User: The target is an NADPH-dependent FMN reductase-like domain-containing protein, and the site is a largely helical surface where acidic and basic side chains lie among aromatic ones. How can an antibody Fv cover the nonpolar patches while satisfying the polar groups between them?

Target: MKVLGISGSHRRGNTDFAVKRALSFCESHGIKGEFISLSDLRIEYCDDCGGCVKGRCPKGDDVEKILNAMAEADAIIIGSPTYFACVSGKLKALLDRTLPLRRQGFKLAGKIGGAIAIGGSRNGGQEFTTMAIRNWMLVQNMVVVSDKGTAHFGGIAVGRTPEDIKNDKTGLETIDNLALTICGLLSRKR

Starting Fv: VH: QVQLVQSGAEVKKPGASVKVSCKASGYTLTKSEIHWVRQAPGQGLEWMGYIVPLYDFTKYHQNFKDRVTMTRDTSISTAYMELSRLRSDDTAVYYCARTEYIEGVVTGLEYWGQGTTVTVSS VL: DIVMSQSPSSLSASVGDRVTITCKSSQSIVDTFFGKDRLAWYQQKPGKSPKLLIYWASNLQSGVPDRFSGSGSGTDFTLTISSLQPEDFATYYCQQYKGAYTFGQGTKLEIK

The two are predicted to dock like this:
């Protein structure tokens, strides 16, 4: 069983930390994890060229290896900073490029999905960011889960400067509970 | 304030089963995993497995997987370990213990129950 | 299973002595995402439950005297008691928690 964690931050910081924390929780429960930060990758916008109709996007960037990692995982955690109550632009660009996974027989169908959002303040729109992520997961026919015990619709935390998310104990608990929910479900499938 | 209180000592015959309880107080049972560790007389510590009470998820060591069942009742904050088809070499003190996490990484077995002596004799 | 080889199996020392106990894992026990060595040290007195002394190889558990320290990384680890006290007479165990949990065989510390 394997969990893929994706951070949609444009730079390394609190979102990377939050996704890694969730993955480390899963590792502590015997579930392998893989971490991908979009900040170091080339993600071109989809231009609706139609090239993926026969299987593969013609762009020569890093998206194909991310899609392969998604298809290989049993669960996917996606984290994003909250940019105007939505995901980061780079994450949106990636999500727009996931059409081949659906065209190739709904490769993500039945996989477990969970969302994490980091905002600059408490009640700062993180719920809308997790909603955008969860909506994408539903369109991919994934099984979407939340943070059992804390009920925040995923991992919801506050962080403005690098690593200051460590001071948000309430937010970190939501991330931990999301990870535990995912690991618990994956372990039952064994 | 975290406390794990186990059921009392048991004497069993070979072939029987034993069910040891571990009652948690000072924390919500569902927040962390409960491990079971045993220690035969004069011997070291032997890990048996754990349960994650939130999802009733279990992981057993291969040496016990065919004979051990770990369960919980979150309504009374209690975890259970049942060992079946007992043999004389199952004579041991059985401990429950709780993990803790910092930054998503487990910090070991922080809190331990007092132990339950199980004696298997013919 | 990751095998934990602990040395020595027993030792005798006097109050005030510095003692060291070593522990070697059969493979790396480092956490993948934050780089923590997933190694703990426990103290167990006769008739009592084990007590956590050290986690992540070198982090002192709350309430544990600072004469206890842990060091090492990867596969080679050491517990040190800098000035042995009468209450330190016990058996000491290392334990890995990366995979299926395993303990070292224990080190019995006897005080002369």
């Amino acid at each position: 069983m394997k969990v893929l964690g994706i951070s949609g931050s444009h730079r390394r910081g609190n979102t990377d930390f939050a996704v890694k924390r969730a993955l480390s929780f899963c590792e502590s429960h015997g579930i392998k994890g893989e971490f991908i930060s979009l900040s170091d990758l080339r993600i071109e916008y989809c231009d609706d060229c139609g090239g993926c109709v026969k299987g593969r996007c013609p762009k020569g960037d890093d998206v194909e290896k991310i899609l392969n990692a998604m298809a290989e995982a049993d669960a996917i955690i996606i984290g994003s900073p909250t940019y105007f109550a939505c995901v980061s632009g780079k994450l949106k660009a990636l999500l727009d490029r996931t059409l081949p996974l659906r065209r190739q027989g709904f490769k993500l169908a039945g996989k477990i999905g969970g969302a994490i959002a980091i905002g600059g303040s408490r009640n700062g729109g993180q719920e809308f960011t997790t909603m955008a992520i969860r909506n994408w997961m539903l369109v991919q026919n994934m099984v979407v889960v939340s943070d059992k015990g804390t009920a925040h619709f995923g991992g919801i935390a506050v962080g403005r400067t690098p690593e200051d998310i460590k001071n948000d104990k309430t937010g970190l608990e939501t991330i931990d509970n999301l990870a535990l929910t995912i690991c618990g479900l994956l372990s039952r499938k064994r | 304030q975290v406390q794990l209180v186990q059921s009392g000592a048991e004497v069993k015959k070979p072939g029987a089963s034993v069910k040891v309880s571990c009652k948690a107080s000072g924390y919500t049972l569902t927040k962390s995993e409960i491990h079971w560790v045993r220690q035969a007389p004069g011997q070291g510590l032997e890990w048996m497995g754990y349960i994650v009470p939130l999802y009733d998820f279990t992981k057993y060591h291969q040496n016990f997987k065919d004979r051990v069942t770990m369960t919980r009742d979150t309504s009374i904050s209690t975890a259970y370990m049942e060992l079946s088809r007992l043999r004389s070499d199952d004579t041991a003190v059985y401990y429950c213990a709780r993990t803790e996490y910092i930054e998503g990484v487990v910090t070991g077995l922080e809190y331990w129950g007092q132990g339950t002596t199980v004696t298997v004799s013919s | 299973d990751i095998v934990m080889s602990q040395s020595p199996s027993s030792l005798s020392a006097s109050v005030g002595d510095r003692v060291t106990i070593t522990c070697k894992s059969s493979q790396s026990i480092v956490d993948t995402f934050f780089g923590k060595d997933r190694l703990a040290w426990y103290q167990q007195k006769p008739g009592k439950s084990p007590k956590l002394l050290i986690y992540w190889a070198s982090n002192l558990q709350s309430g544990v005297p600072d004469r206890f320290s842990g060091s090492g990384s990867g596969t080679d680890f050491t517990l040190t008691i800098s000035s042995l006290q009468p209450e330190d007479f016990a058996t000491y165990y290392c334990q890995q928690y990366k995979g299926a949990y395993t303990f070292g065989q224990g080190t019995k510390l006897e005080i002369k």

Advisor: Every structure here is a model of the complex, and every binding outcome a prediction drawn from it. H: and L: mark the binder's heavy and light chains, while target residues have no prefix. Numbering runs sequentially along each chain.

User: In which direction does H:Y50V+L:D31Y push binding?

Advisor: Downward, by prediction. In CDR-H2, H:Y50 rests against H29, a contact the short valine cannot keep. In CDR-L1, the new tyrosine removes a negative charge near E27, lies against that residue and hydrogen-bonds to S28 instead of S24. Some packing elsewhere also goes, and either substitution could be responsible.

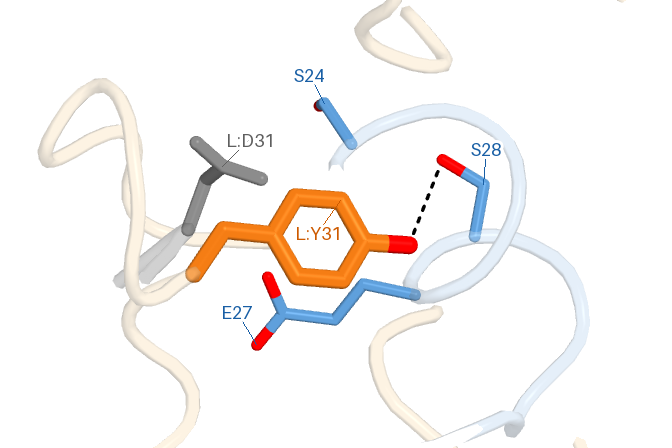
L:D31Y beside S24, E27 and S28, with the old side chain gray, the new one orange and target residues blue. These views use one predicted model apiece and draw its polar contacts as dashes; the discussion ignores those that don't recur across predictions.

User: How is the thermodynamic favourability of binding affected by H:Y55V+L:T32R?

Advisor: It is predicted to be about unchanged, so the start remains the running best. H:V55 keeps a backbone hydrogen bond to R188 but gives up the ring's packing against K148, L180 and T181. L:R32 forms a salt bridge with E27 as L:R38 loses its own, perhaps just exchanging one arginine for another.

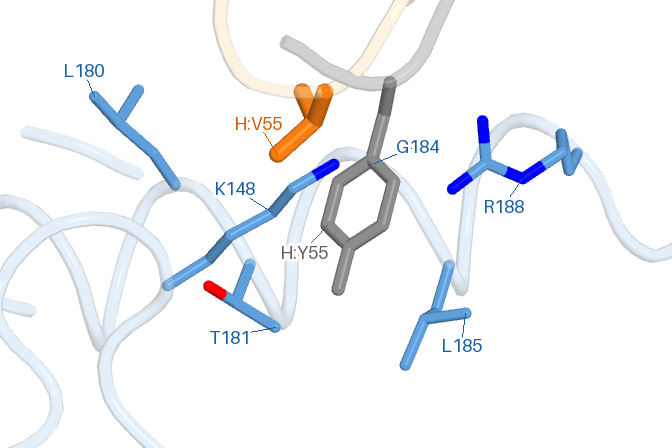
H:Y55V with K148, L180, T181 and R188.

User: Consider H:G104K+L:F33Y. Does it raise, lower or preserve binding?

Advisor: It lowers predicted binding. In CDR-H3, the glycine's backbone hydrogen bond to S24 disappears, and lysine finds no lasting partner. L:Y33 keeps most of the old ring's contacts and adds a hydrogen bond to the G33 backbone, making lysine the likelier cause.

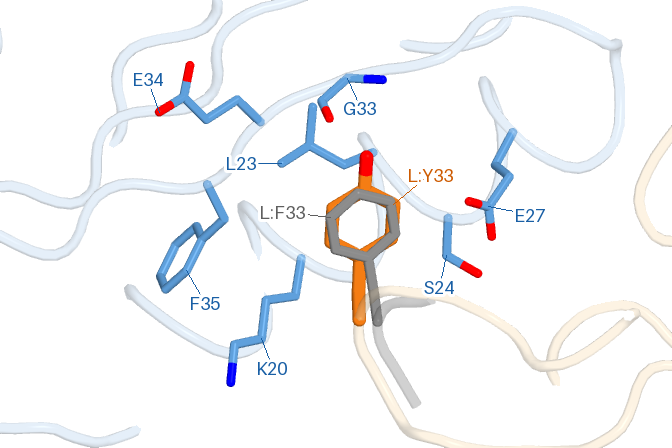
L:F33Y among L23, E27, G33 and F35.

User: Does H:G104L+L:F33N give the target a stronger partner than the running best?

Advisor: No, a far weaker one is predicted. The complex cannot be modelled reliably, so the new contacts are unknown. Plausibly, small polar asparagine cannot replace a ring lying against L23 and F35.

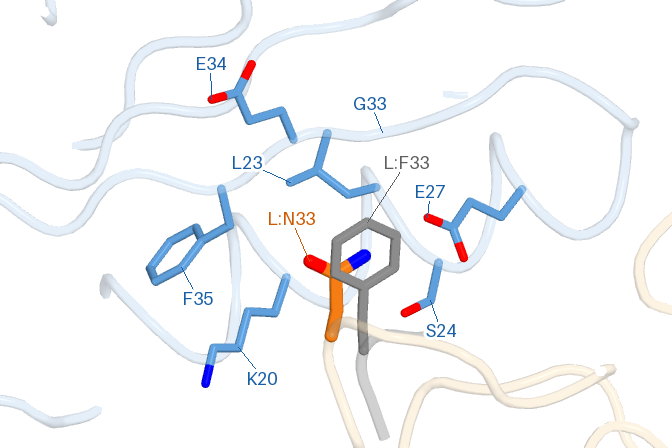
L:F33N with L23, S24, E27 and F35.

User: Which way does H:F57L+H:E103D push binding?

Advisor: Upward in the prediction, making this mutant the running best. H:F57 lay against S187, whereas leucine only grazes it, H29 and G184. H:E103 merely brushed F17, R21 and K166, but the shorter aspartate settles against F17. H:G104 loses its bond to S24, so the contacts do not clearly explain the gain.

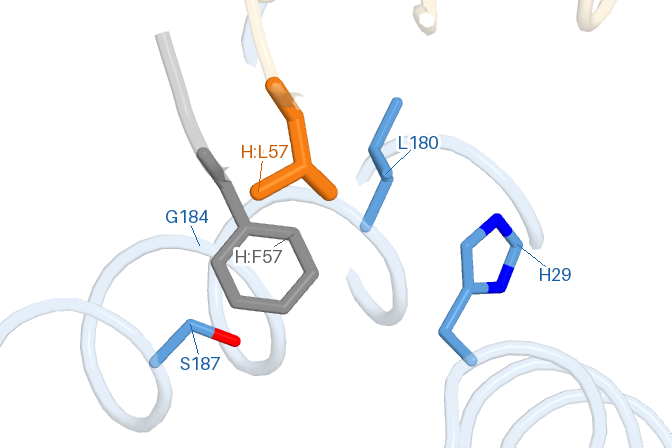
H:F57L near H29, G184 and S187.

User: What does H:Y101E+H:G104P do to the favourability of binding?

Advisor: It goes down in the model. H:Y101 packed against F25, while glutamate holds no steady contact. Proline, like the glycine before it, only skims the target. Lost aromatic packing and a stiffer CDR-H3 may both contribute.

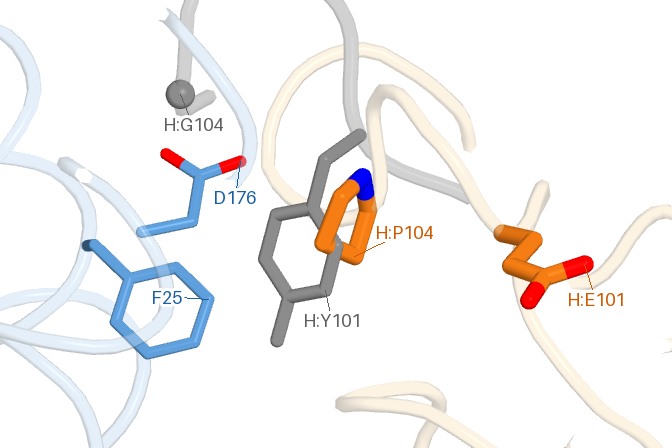
H:Y101E+H:G104P near F25 and D176, with the old binder overlaid on the new pose.

User: Does H:E33P+L:F33Y raise, lower or preserve binding?

Advisor: It raises predicted binding, and both substitutions carry forward. Proline in CDR-H1 gives up glutamate's hydrogen bond to H29, but H:Y50 now bonds to that histidine and H:L57 leans on it. L:Y33 again reaches the G33 backbone, presumably through its hydroxyl, while still covering L23 and F35. Neither substitution can be credited alone.

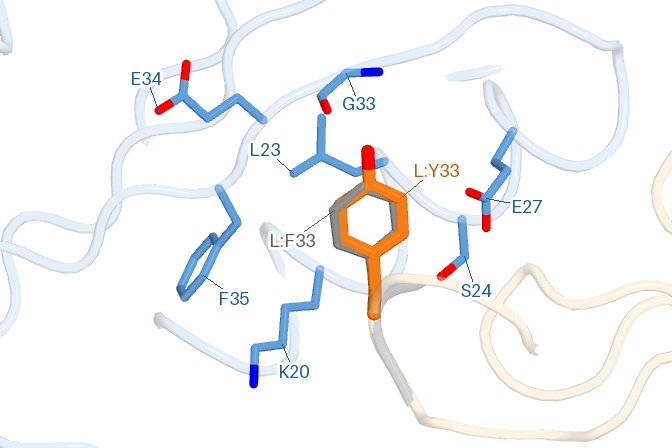
L:F33Y beside K20, L23, G33 and F35.

User: Would H:V52S+L:R38N make a stronger partner than the running best?

Advisor: No, a weaker one, as computed. L:R38 made a salt bridge with E27 and a hydrogen bond to S28, and the shorter, neutral asparagine keeps neither. H:S52 touches the target as lightly as valine did, though H:Y50 and H:Y101 lose their bonds to H29. The missing arginine seems the simpler explanation.

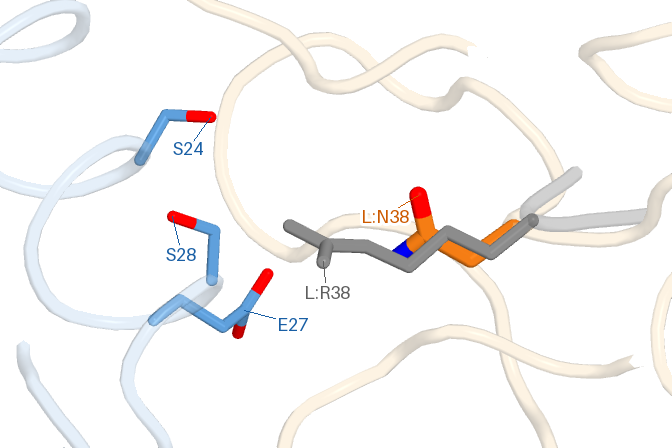
L:R38N with S24, E27 and S28.

User: In which direction does H:Y101L+L:F34L move binding?

Advisor: Downward, the model predicts. H:L101 still meets F25 but loses tyrosine's packing and hydrogen bond with H29. L:L34 keeps F17, K20 and S24 but lets go of R21. Leucine apparently supplies the nonpolar character without the rings' reach.

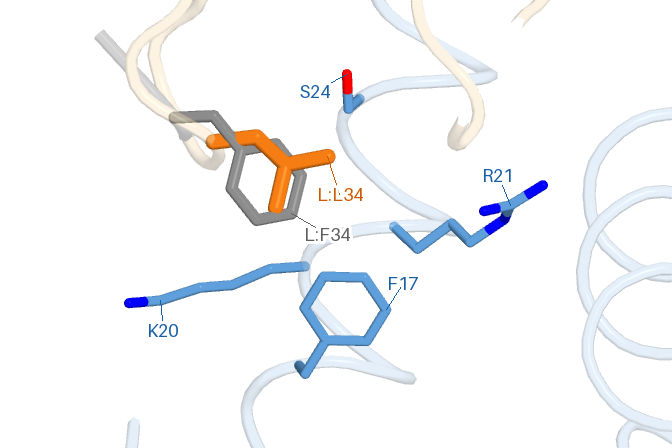
L:F34L among F17, K20, R21 and S24.

User: How does H:Y101W+L:T32N affect the favourability of binding?

Advisor: It is predicted to fall sharply. Tryptophan lies against S24, F25 and S28, abandoning H29, and H:D103 loses F17 and a salt bridge with R21. L:N32 still hydrogen-bonds to E27 but lacks threonine's backbone bond to it. The larger ring may displace CDR-H3.

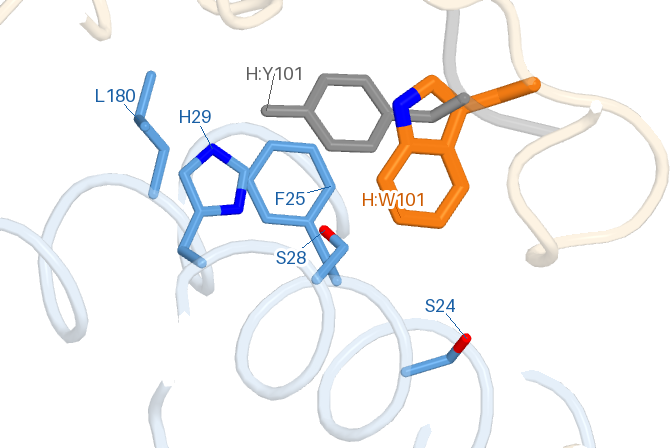
H:Y101W near S24, F25, S28 and H29.

User: Take H:Y55N+H:G104L. Is binding raised, lowered or preserved?

Advisor: Predicted binding is roughly preserved, and the running best stands. H:N55 loses K148 and T181 but stays against L180 and bonds to its backbone. Leucine forfeits the backbone hydrogen bonds that H:G104 now makes to F25 and S28. New packing of H:V52 and H:L54 against L180 may compensate.

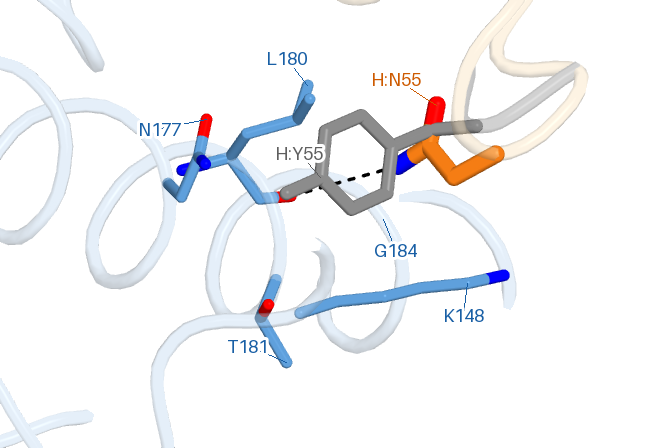
H:Y55N with K148, L180 and T181.

User: Does H:V52Q+H:G104D give the target a stronger partner?

Advisor: No, a much weaker one in the prediction. Glutamine reaches L180, where valine only grazed H29. H:D104 trades glycine's backbone bonds for contact with F17, and the salt bridge from H:K31 to D176 disappears. A second acid beside H:D103 may distort the loop.

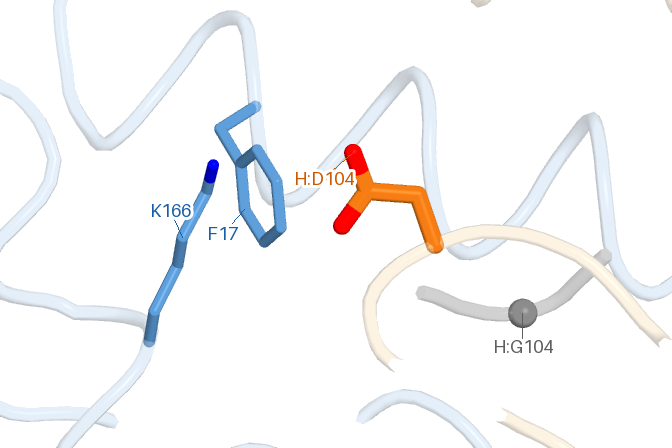
H:G104D near F17 and K166, with the old binder overlaid on the new pose.

User: Where does H:L57V+H:V105S push binding?

Advisor: Downward, as modelled. H:V57 sits against G184 instead of H29, while H:S105 stays as peripheral as valine was. H:Y50 loses its bond to H29 and H:K31 its salt bridge, suggesting that the effects spread beyond the substituted positions.

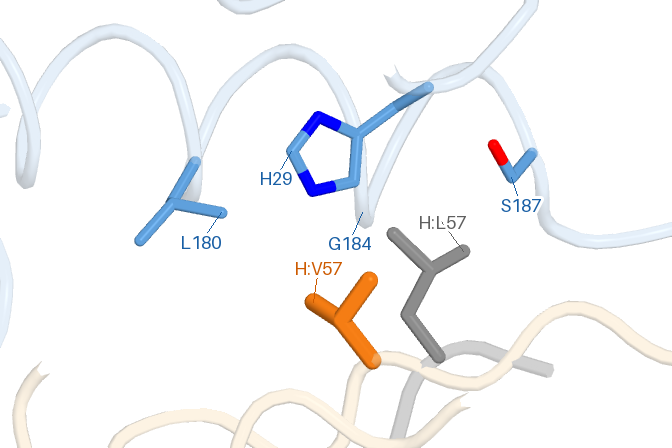
H:L57V with H29, L180, G184 and S187.

User: How does the favourability of binding respond to H:D103Y+H:G104Y?

Advisor: It is expected to go down. H:Y103 covers F17 and K166, but only a backbone hydrogen bond replaces the salt bridge with R21. H:Y104 just brushes S24, without glycine's backbone bonds, and H:Y101 leaves H29. The added bulk seems not to repay these losses.

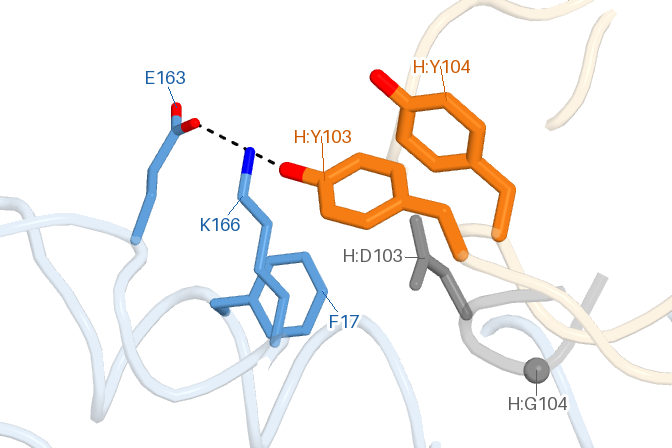
H:D103Y+H:G104Y near F17, E163 and K166, with the old binder overlaid on the new pose.

User: Consider L:D31Q. Does it raise, lower or preserve binding?

Advisor: It raises predicted binding and joins the running best. Aspartate held a negative charge close to E27. Neutral glutamine instead lies against E27 and hydrogen-bonds to both it and S24, although L:R38 loses its bond to S28. This lone substitution earns the credit, probably by turning repulsion into hydrogen bonding.

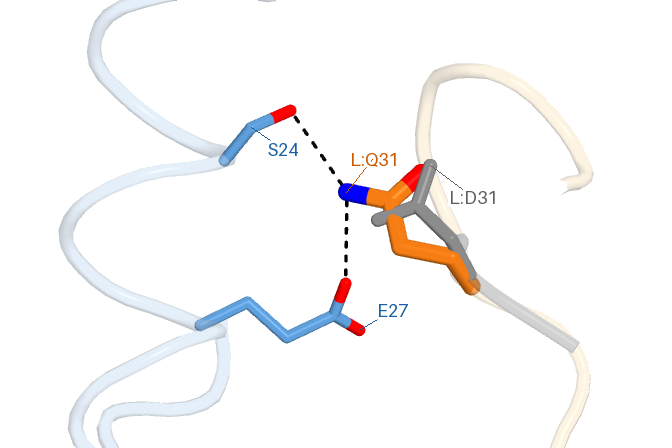
L:D31Q beside S24 and E27.

User: Is H:G104F+L:F34W a stronger partner than the running best?

Advisor: No, it is predicted to be far weaker. No dependable arrangement emerges, so contacts cannot explain the drop. The larger side chains might crowd the places where H:G104 bonded to F25 and S28 and where L:F34 covered F17, K20, R21 and S24.

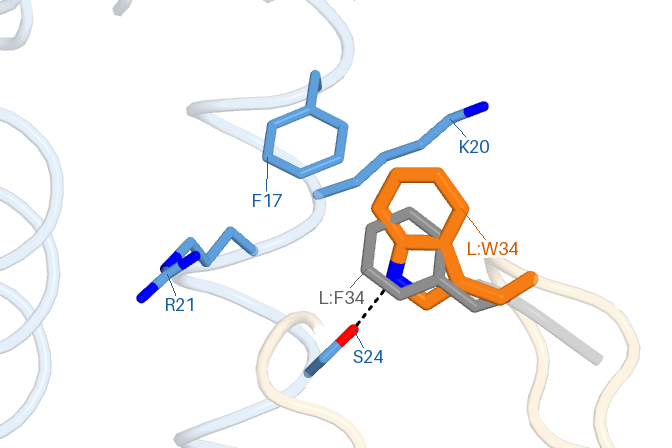
L:F34W with F17, K20, R21 and S24.

User: Which design is best overall?

Advisor: The one carrying H:E33P+H:F57L+H:E103D+L:D31Q+L:F33Y. It is predicted to bind far better than the start, with a confidently modelled interface.

Final Fv: VH: QVQLVQSGAEVKKPGASVKVSCKASGYTLTKSPIHWVRQAPGQGLEWMGYIVPLYDLTKYHQNFKDRVTMTRDTSISTAYMELSRLRSDDTAVYYCARTEYIDGVVTGLEYWGQGTTVTVSS VL: DIVMSQSPSSLSASVGDRVTITCKSSQSIVQTYFGKDRLAWYQQKPGKSPKLLIYWASNLQSGVPDRFSGSGSGTDFTLTISSLQPEDFATYYCQQYKGAYTFGQGTKLEIK

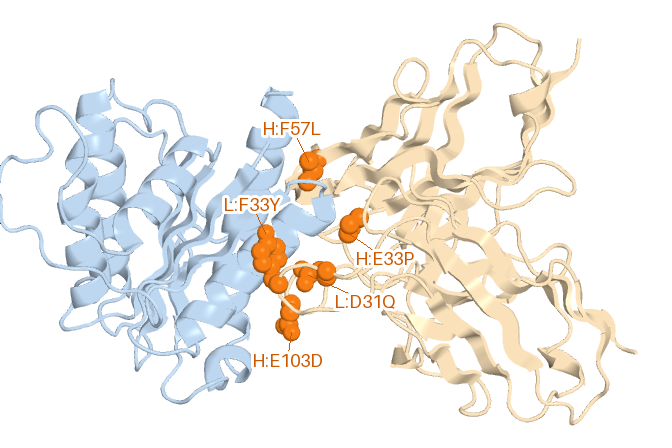
The whole final complex, with the target pale blue, the binder pale orange and side chains that differ from the start as orange spheres.

User: What does this target want from a binder?

Advisor: The predictions favour aromatic rings and matched polar groups along the helix from F17 to H29. In CDR-L1, that means L:Y33 and L:F34 for packing, with neutral L:Q31, hydrogen-bonding L:T32 and positive L:R38 around E27. On the heavy chain, they favour H:Y50, H:L57 and H:Y101 around H29, acidic H:D103 facing R21, basic H:K31 facing D176, and H:G104 for close backbone bonding. The ring of H:Y55 appears more dispensable.

They argue against an acid beside E27, replacing H:Y101 or L:R38, and shrinking or greatly enlarging the CDR-L1 rings. Mutants replacing H:G104 also fare worse, except when leucine accompanies H:Y55N. Because most substitutions come in pairs, these preferences are inferences, and the firmest is glutamine over aspartate beside E27.